The most distinctive residue of this site is an arginine on a strand of the target, with an aspartate just before it in the sequence and a glutamate two places after. Any binder that settles here has to answer that cluster of charge. The target is the transcriptional regulator MraZ from a Gemmatimonadota bacterium, and the binder is a small helical protein of 76 residues. No assay is run: the structures, and every effect on binding, are predicted by a model.

Target sequence: MSGLLGRHEFQIDAKGRVSLPSAFRRVVSAEPMVLLQWQPTHLELFPCETWTDIQKNLLTHRRAKKDGGAYLRRITASAVEVEPDAHGRIRIPGWLREQAGLGDSVLFIGALDRIELWHPDRFEEQLRTGQEDDDDFAAQIFG
Starting binder sequence: SSEFEQRLAMFRALLARLAELKRAIQTASPEDRPAYFQMYNQVKSVAVRMAYILMRMKRERGGDGGDDDDDDADNQ

The predicted pose of the binder on its target:
């Protein structure tokens, strides 16, 4: 199995900091990562290398579509660089935490080439309620 | 084969599709690249969720509701 996988739940402290799971810290580079909201349900934390690829694709999208500038601005407006501190914690800005519906804890989900940050209840709900649609999608990929 | 094995095969196929899409993004024209990029993200999301469903199924099959833990690092 390659890529980031695993689930870890940590509390957010009074300063908005939360431990980045050690399992993930061991496999990401020392370069700053990018935290942003791609979808309303969660935050995404991109290792540097993955973010470089994402940026290239976003710039291509901007040039290929009439409204690509608005699309790019929407995605990048929430982007912040984060870097674990000496204690292995990252800071989640309060506005981003609120915008993503995160509570007092964060569920970190390894998502192959990136890390997702979820409210735990929302992740579990997505697994329970979306399974049939995902199975149908996977069948189309095979078929 | 069992439902677990069928879902595992689907998961592996989704991973293979991700590798194909990543290569396609690198070589696609600027006009085509956004569609490949959108599909890549969609396939990734499904693959990720299927991985966690598989992990849950493994626990339910191997778990006896006690302290035994068979969801170790291999993610079987």
């Amino acid at each position: 199995m390659s890529g980031l996988l695993g689930r870890h739940e940590f509390q957010i402290d009074a300063k908005g900091r939360v431990s980045l799971p050690s399992a993930f810290r061991r496999v990401v580079s020392a370069e700053p990562m990018v935290l942003l909201q791609w979808q309303p349900t969660h935050l995404e934390l991109f290792p540097c290398e993955t973010w470089t690829d994402i940026q290239k694709n976003l710039l291509t999208h901007r040039r290929a579509k009439k409204d690509g500038g608005a699309y790019l601005r929407r995605i990048t407006a929430s982007a912040v660089e984060v870097e674990p501190d000496a204690h292995g914690r990252i800071r989640i800005p309060g506005w981003l935490r609120e915008q993503a519906g995160l509570g007092d804890s964060v569920l970190f989900i390894g998502a192959l080439d990136r890390i997702e940050l979820w409210h735990p209840d929302r992740f579990e709900e997505q697994l329970r309620t979306g399974q049939e649609d995902d199975d149908d999608f996977a069948a189309q990929i095979f078929g | 084969s069992s439902e677990f094995e069928q879902r595992l095969a689907m998961f592996r196929a989704l991973l293979a599709r991700l590798a194909e899409l990543k290569r396609a993004i690198q070589t696609a024209s600027p006009e085509d690249r956004p569609a490949y990029f959108q599909m890549y993200n969609q396939v990734k999301s499904v693959a990720v969720r299927m991985a966690y469903i598989l992990m849950r199924m493994k626990r339910e099959r191997g778990g006896d509701g006690g302290d035994d833990d068979d969801d170790d690092a291999d993610n079987q």

The arginine is the target's Arg114, between Asp113 and Glu116. In the starting model, helix 2 of the binder faces it: binder Asn41 hydrogen-bonds to it, while binder Lys44 lies against it despite the like charge and forms a salt bridge with the target's Glu116. Further along helix 2, binder Tyr52 reaches the target's Gly6 and Gly110. Helix 1 of the binder lies near the target's helical residues Ala138 and Phe142, with binder Arg7 paired to the target's Asp135. Each candidate below changes the working design, which at first is the starting design.

Problem: Does the Val48Ile + Arg49Phe variant lose predicted affinity for the target?

Solution: Yes, predicted affinity is lost, by a large margin, and the working design stays as it is. Both mutations are on helix 2. Val48 packs on the target's Ala111 and Leu112; Arg49 lies on Gln126 and Leu127 and forms a salt bridge with the target's Asp134. The model finds no placement of the variant it can trust, so there are no new contacts to compare. Phe49 has no charge to offer Asp134, which may contribute, but the two mutations are not separated.

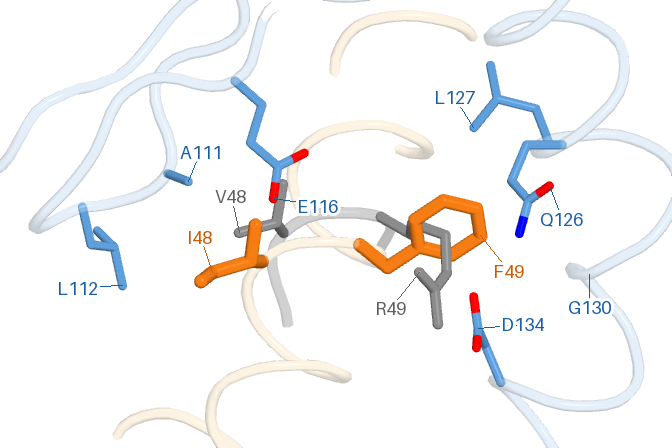
Close-up of Val48Ile and Arg49Phe, with the old side chains in gray, the new ones in orange, and the target's Ala111, Leu112, Glu116, Gln126, Leu127, Gly130 and Asp134 in blue. Dashes in these pictures mark polar contacts in a single prediction; the text counts only contacts that most of the models share.

Problem: Is Arg7Ser + Met10Leu + Arg56His harmful or helpful to the modelled complex with the target?

Solution: Harmful, the model predicts, and the working design is unchanged. On helix 1, Arg7 packs on the target's Gln131 and pairs with Asp135; Ser7 holds neither. Leu10 keeps Met10's contacts with the target's Ala138 and Phe142. On helix 2, Arg56 gives up its hydrogen bond to Gln131 when it becomes histidine. The likeliest reason is the loss of a positive charge facing Asp135, though three mutations share the result.

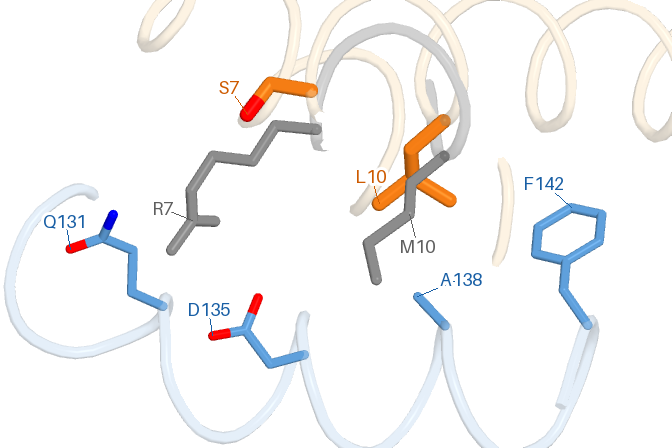
Close-up of Arg7Ser and Met10Leu beside the target's Gln131, Asp135, Ala138 and Phe142.

Problem: Is the Pro30Thr + Lys44Glu variant predicted to be a stronger or weaker binder than the working design?

Solution: Neither; it is predicted to be about on par, and it is not carried forward. At the start of helix 2, Pro30 touches the target's Thr60 and Ala64 only lightly, and Thr30 keeps just a light touch on Thr60. Lys44 trades its salt bridge with the target's Glu116 for one between Glu44 and Arg114, but now sits near the like charge of Asp113. One favorable pairing and one unfavorable neighbour are present either way, which may be why little changes.

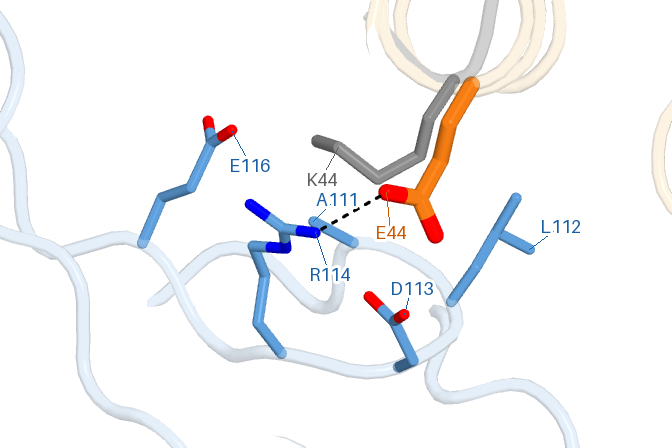
Close-up of Lys44Glu beside the target's Ala111, Leu112, Asp113, Arg114 and Glu116.

Problem: Does Arg17Trp + Val46Asn give this binder better predicted affinity for the target than the working design has?

Solution: No, much poorer predicted affinity, so the working design stands. On helix 1, Trp17 keeps Arg17's contact with the target's Ile141 and adds Phe137. On helix 2, Val46 packs on Asp134 and Phe137, and Asn46 keeps only Phe137. Nearby, binder Val43 also loses Phe137. A polar asparagine probably suits that aromatic surface less well than valine, but the pair cannot be untangled.

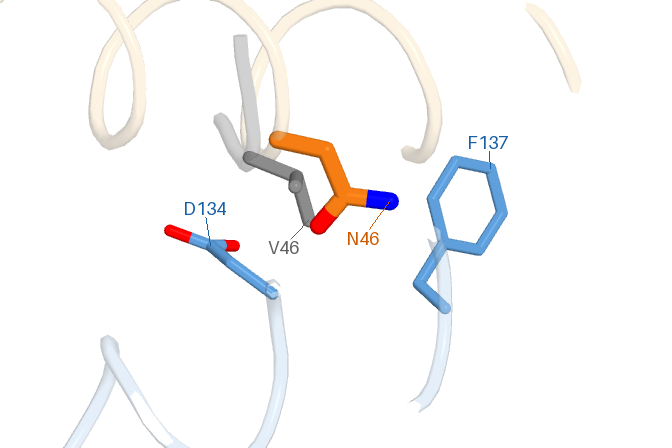
Close-up of Val46Asn beside the target's Asp134 and Phe137.

Problem: I am working through a panel of designs and would really appreciate your view: does Pro34Phe + Lys44His make the binder stick better to the target, as modelled?

Solution: Yes, it is predicted to improve binding, and both mutations enter the working design. On helix 2, Pro34 rests on the target's His61 and Ala64; Phe34 keeps His61 and reaches Tyr71. Lys44 gives up its salt bridge with Glu116, while His44 hydrogen-bonds to Asp113 and to the backbone of Ala111, still packing on Arg114. An aromatic ring at 34 plausibly suits the rings of His61 and Tyr71, though the share of each mutation is unknown.

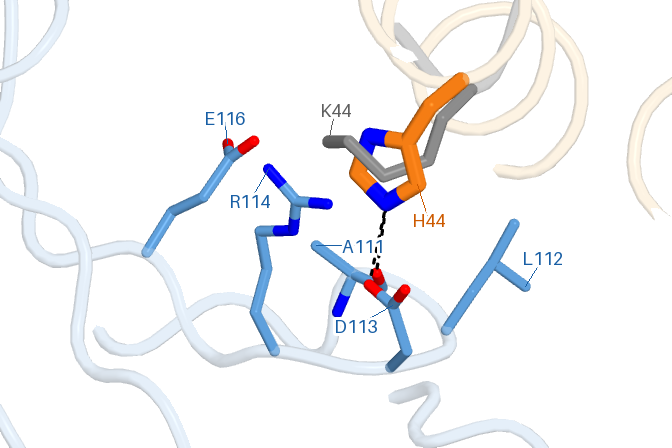
Close-up of Lys44His beside the target's Ala111, Leu112, Asp113, Arg114 and Glu116.

Problem: Does the Arg7Lys + Met10Ala + His44Phe variant lose predicted affinity for the target?

Solution: Yes, a large loss is predicted, and the working design keeps its own residues. Lys7 holds the salt bridge with the target's Asp135 but not the packing on Gln131. Ala10 is too small to keep Met10's packing on Phe142. Phe44 lies on Ala111, Leu112, Asp113 and Arg114, yet loses both of His44's hydrogen bonds. A nonpolar ring beside charged residues is a plausible part of the cost, but no single mutation can be blamed.

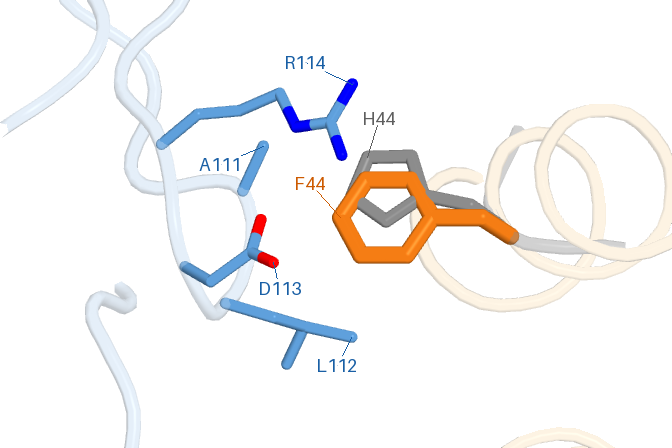
Close-up of His44Phe beside the target's Ala111, Leu112, Asp113 and Arg114.

Problem: Is Glu31Arg + Phe37Leu + Val48Ala harmful or helpful to the modelled complex with the target?

Solution: Harmful, and the predicted drop is large; nothing is carried forward. All three sit on helix 2. Glu31 barely meets the target's Ala64, and Arg31 has no lasting contact. Phe37 packs on Trp38, Ile54 and Asn57, while Leu37 packs on Trp38 and Leu58. Ala48 keeps Ala111 but no longer reaches Leu112. The smaller side chain at 48 probably leaves that contact unfilled, though the trio is tested only together.

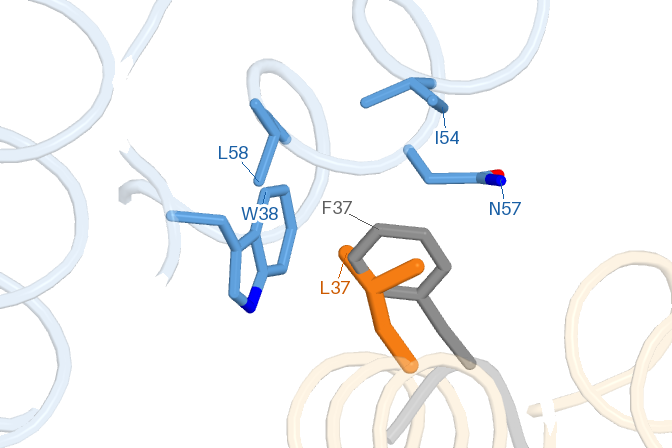
Close-up of Phe37Leu beside the target's Trp38, Ile54, Asn57 and Leu58.

Problem: Is the His44Tyr + Ala51Ile variant predicted to be a stronger or weaker binder than the working design?

Solution: Weaker, by a wide predicted margin, so His44 and Ala51 remain. Tyr44 still hydrogen-bonds to the target's Asp113 and to the backbone of Ala111, and adds packing on Leu112. Ile51, also on helix 2, gains Leu5 and Leu112. Meanwhile binder Tyr40 loses its hydrogen bond to Asp113, and binder Tyr52 its packing on Leu5. These contacts do not account for so large a drop; more contact is not the same as a better predicted fit.

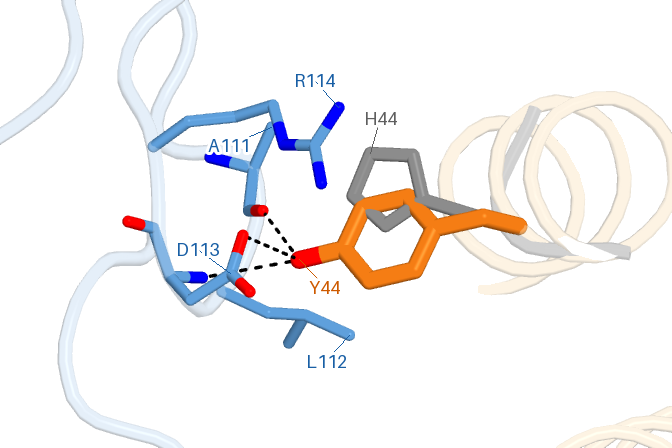
Close-up of His44Tyr beside the target's Ala111, Leu112, Asp113 and Arg114.

Problem: Does Phe37Met + Asn41Glu + Ser45Asp give this binder better predicted affinity for the target than the working design has?

Solution: Yes, better predicted affinity, and all three helix 2 mutations are carried forward. Met37 packs on the target's Asn57 and Leu58, giving up Trp38 and Ile54. Asn41 only grazes Trp38 and Arg114; Glu41 packs on Trp38 and forms a salt bridge with Arg114, despite the target's Glu44 nearby. Asp45 hydrogen-bonds to Gln39 but sits near Glu116. The opposite charges of Glu41 and Arg114 offer a likely reason, though not a proven one.

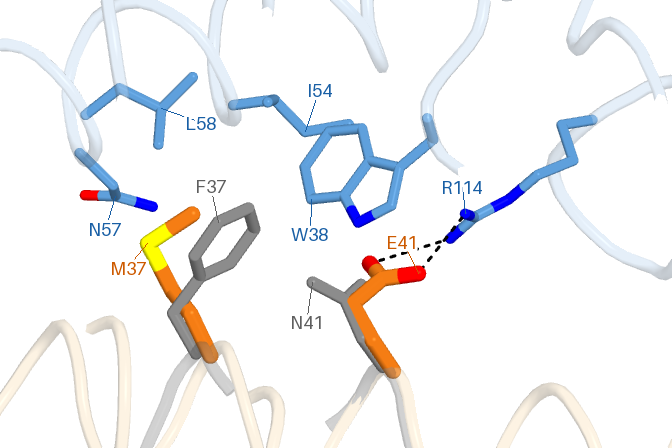
Close-up of Phe37Met and Asn41Glu beside the target's Trp38, Ile54, Asn57, Leu58 and Arg114.

Problem: I would value your view on this one too: does Leu18Phe + Glu41Asp + Ala51Leu make the binder stick better to the target, as modelled?

Solution: No, it is predicted to make binding worse, and the working design is kept. On helix 1, residue 18 is marginal in both forms, shifting from a light touch on the target's Leu112 to one on Asp113. Asp41 hydrogen-bonds to Trp38 but loses the salt bridge with Arg114. Leu51 barely meets Leu5 and Leu112. Aspartate is shorter than glutamate, which may be why the pairing goes, but the other two mutations could matter as well.

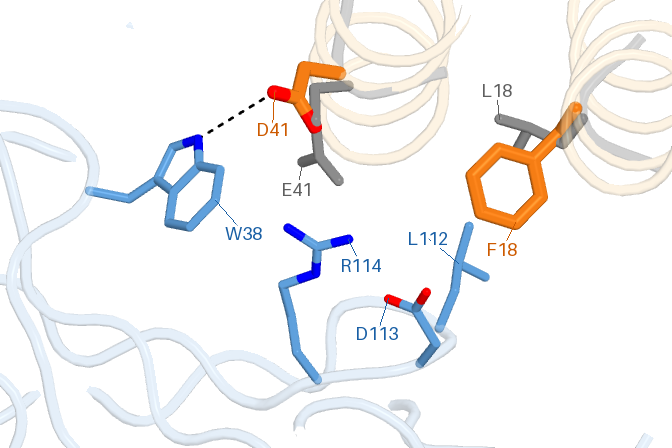
Close-up of Leu18Phe and Glu41Asp beside the target's Trp38, Leu112, Asp113 and Arg114.

Problem: Does the Arg7Asn + His44Ala + Asp45Val variant lose predicted affinity for the target?

Solution: Yes, predicted affinity falls heavily, and none of the three is kept. Asn7 loses the salt bridge with the target's Asp135 and only brushes Gln131. Ala44 gives up the hydrogen bonds to Asp113 and the Ala111 backbone, along with the packing on Arg114. Val45 loses the hydrogen bond to Gln39. Polar and charged side chains give way to ones that cannot replace these links, a reasonable explanation for the group as a whole.

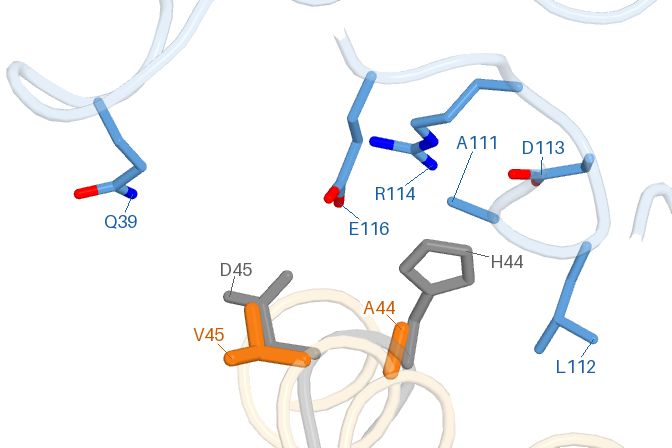
Close-up of His44Ala and Asp45Val beside the target's Gln39, Ala111, Leu112, Asp113, Arg114 and Glu116.

Problem: Is Met10Lys + Phe34Tyr + Ile53Asn harmful or helpful to the modelled complex with the target?

Solution: Neither; the prediction is roughly neutral, and the working design does not change. Lys10 packs on the target's Ala138 and Phe142, where Met10 has only Ala138. Tyr34 keeps His61 and Tyr71, adds a hydrogen bond to Tyr71 and loses Leu58. Asn53, on helix 2, moves from Gln131 to Leu127. Tyrosine preserves the aromatic ring at 34, which may help explain why the combination is tolerated.

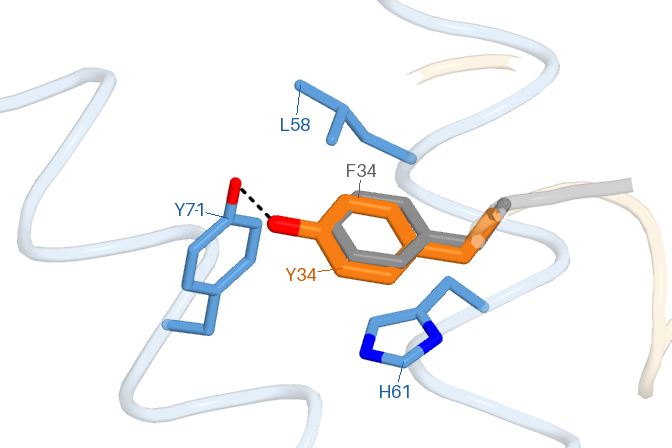
Close-up of Phe34Tyr beside the target's Leu58, His61 and Tyr71.

Problem: Is the Arg7Lys + Gln42Arg variant predicted to be a stronger or weaker binder than the working design?

Solution: Neither, about on par by prediction, so it is set aside. Lys7 loses the packing on the target's Gln131 but keeps the salt bridge with Asp135. On helix 2, Gln42 barely reaches Phe137, and Arg42 packs on it. Keeping a positive charge at 7 is probably what matters most there.

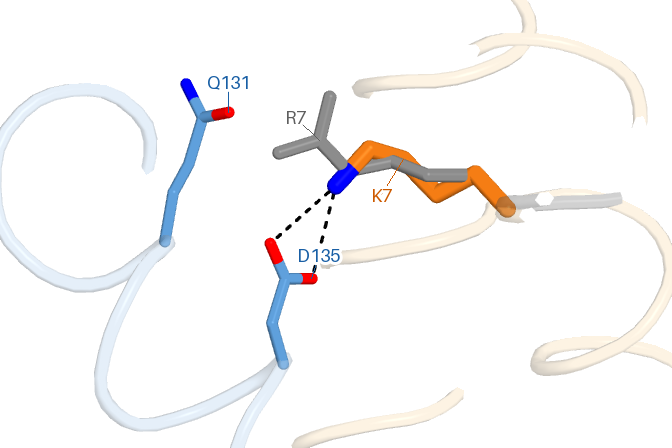
Close-up of Arg7Lys beside the target's Gln131 and Asp135.

Problem: Does Ala13Lys + Met50Gln + Ala51Tyr give this binder better predicted affinity for the target than the working design has?

Solution: Yes, better predicted affinity, and the working design takes on all three. On helix 1, Lys13 still packs on the target's Phe142. On helix 2, Gln50 replaces light touches with a hydrogen bond to Asp134, and Tyr51 packs on Leu5. Binder Arg49 gains Gln126, while binder Asp45 loses Gln39 and binder Arg56 loses its salt bridge with Glu124. A polar group facing Asp134 is a plausible benefit, but the gain belongs to the trio.

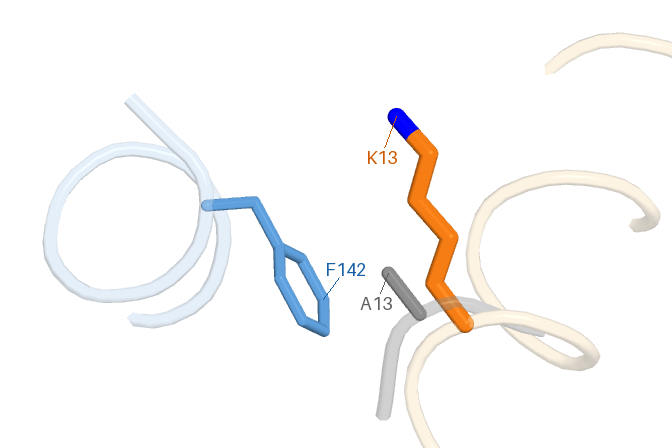
Close-up of Ala13Lys beside the target's Phe142.

Problem: One more opinion, please: does Arg17Gln + Phe34Val + Tyr52Glu make the binder stick better to the target, as modelled?

Solution: No, it is predicted to make binding worse, and the working design holds. Gln17 keeps the packing on the target's Phe142. Val34 keeps His61 but loses Tyr71. Glu52 forfeits Tyr52's hydrogen bonds to the backbones of Gly6 and Gly110, and its packing on Gly6 and Ile109, though it still packs on Phe123 and Leu127 and meets the target's Arg7. Replacing a large aromatic with a charged side chain at 52 is a likely cost, but valine at 34 may share it.

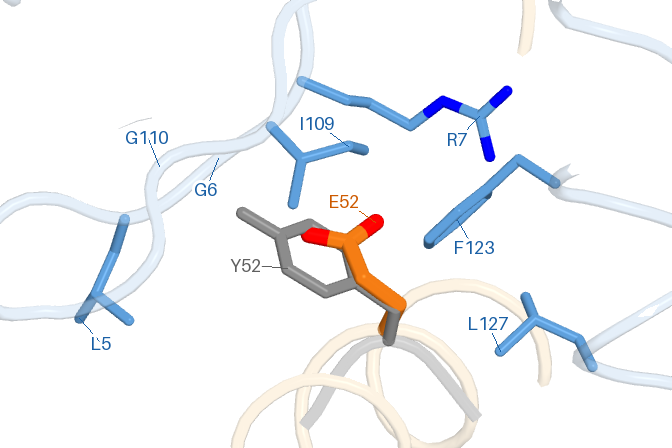
Close-up of Tyr52Glu beside the target's Leu5, Gly6, Arg7, Ile109, Gly110, Phe123 and Leu127.

Problem: Does the Pro30Asp + Glu31Asp + Gln42Arg variant lose predicted affinity for the target?

Solution: No, predicted affinity is preserved, but without a gain the working design stays. Asp30 packs on the target's Thr60 as Pro30 does. Asp31 only brushes Ala64 and Lys65, and Arg42 keeps Gln42's packing on Phe137. With the main contacts at these positions intact, a small effect is unsurprising.

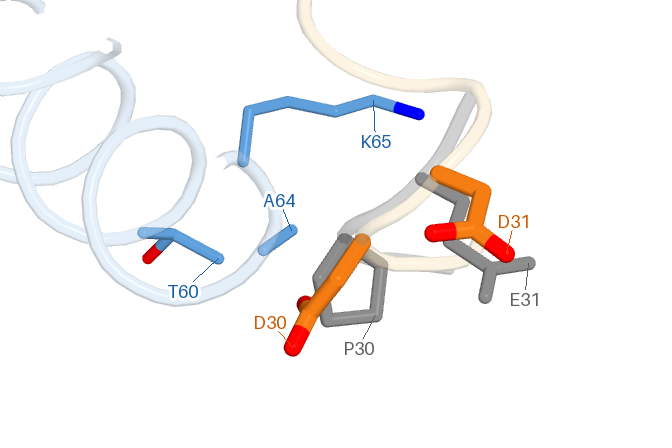
Close-up of Pro30Asp and Glu31Asp beside the target's Thr60, Ala64 and Lys65.

The best design overall is therefore the one completed by Ala13Lys + Met50Gln + Ala51Tyr, on top of Pro34Phe, Lys44His, Phe37Met, Asn41Glu and Ser45Asp. It is predicted to bind far better than the starting design, and the model is confident of its interface.

Final binder sequence: SSEFEQRLAMFRKLLARLAELKRAIQTASPEDRFAYMQMYEQVHDVAVRQYYILMRMKRERGGDGGDDDDDDADNQ

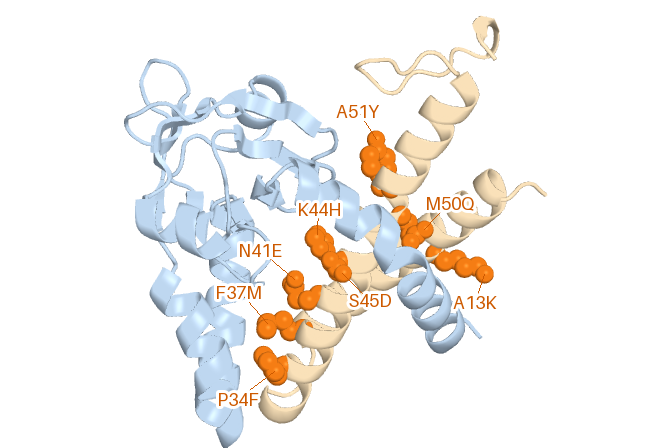
The whole final complex, with the target in pale blue, the binder in pale orange, and the side chains that differ from the start as orange spheres.

What does this target want from a binder? The predictions favor a helix 2 that answers charge with charge: glutamate at 41 for the target's Arg114, and arginine at 49 for Asp134. Histidine at 44 is the best choice seen beside Asp113 and Arg114; phenylalanine, tyrosine and alanine there all appear in much weaker combinations. At 34 an aromatic ring suits His61 and Tyr71, and at 52 tyrosine serves Gly6 and Gly110. Valine is the safer choice at 46 and 48, near Phe137 and Leu112 respectively.

On helix 1, position 7 favors a positive charge for Asp135: serine and asparagine occur only in losing groups, while lysine is tolerated in one combination and not in another. Positions 30 and 42 look forgiving. Position 51 is less predictable, since tyrosine joins a gain while isoleucine and leucine join losses. The predictions advise against removing charge at 7 or 49, shortening Glu41, or putting a charge in place of Tyr52. Most of these mutations were tried in company, so each lesson is a lead to test singly, not a settled rule.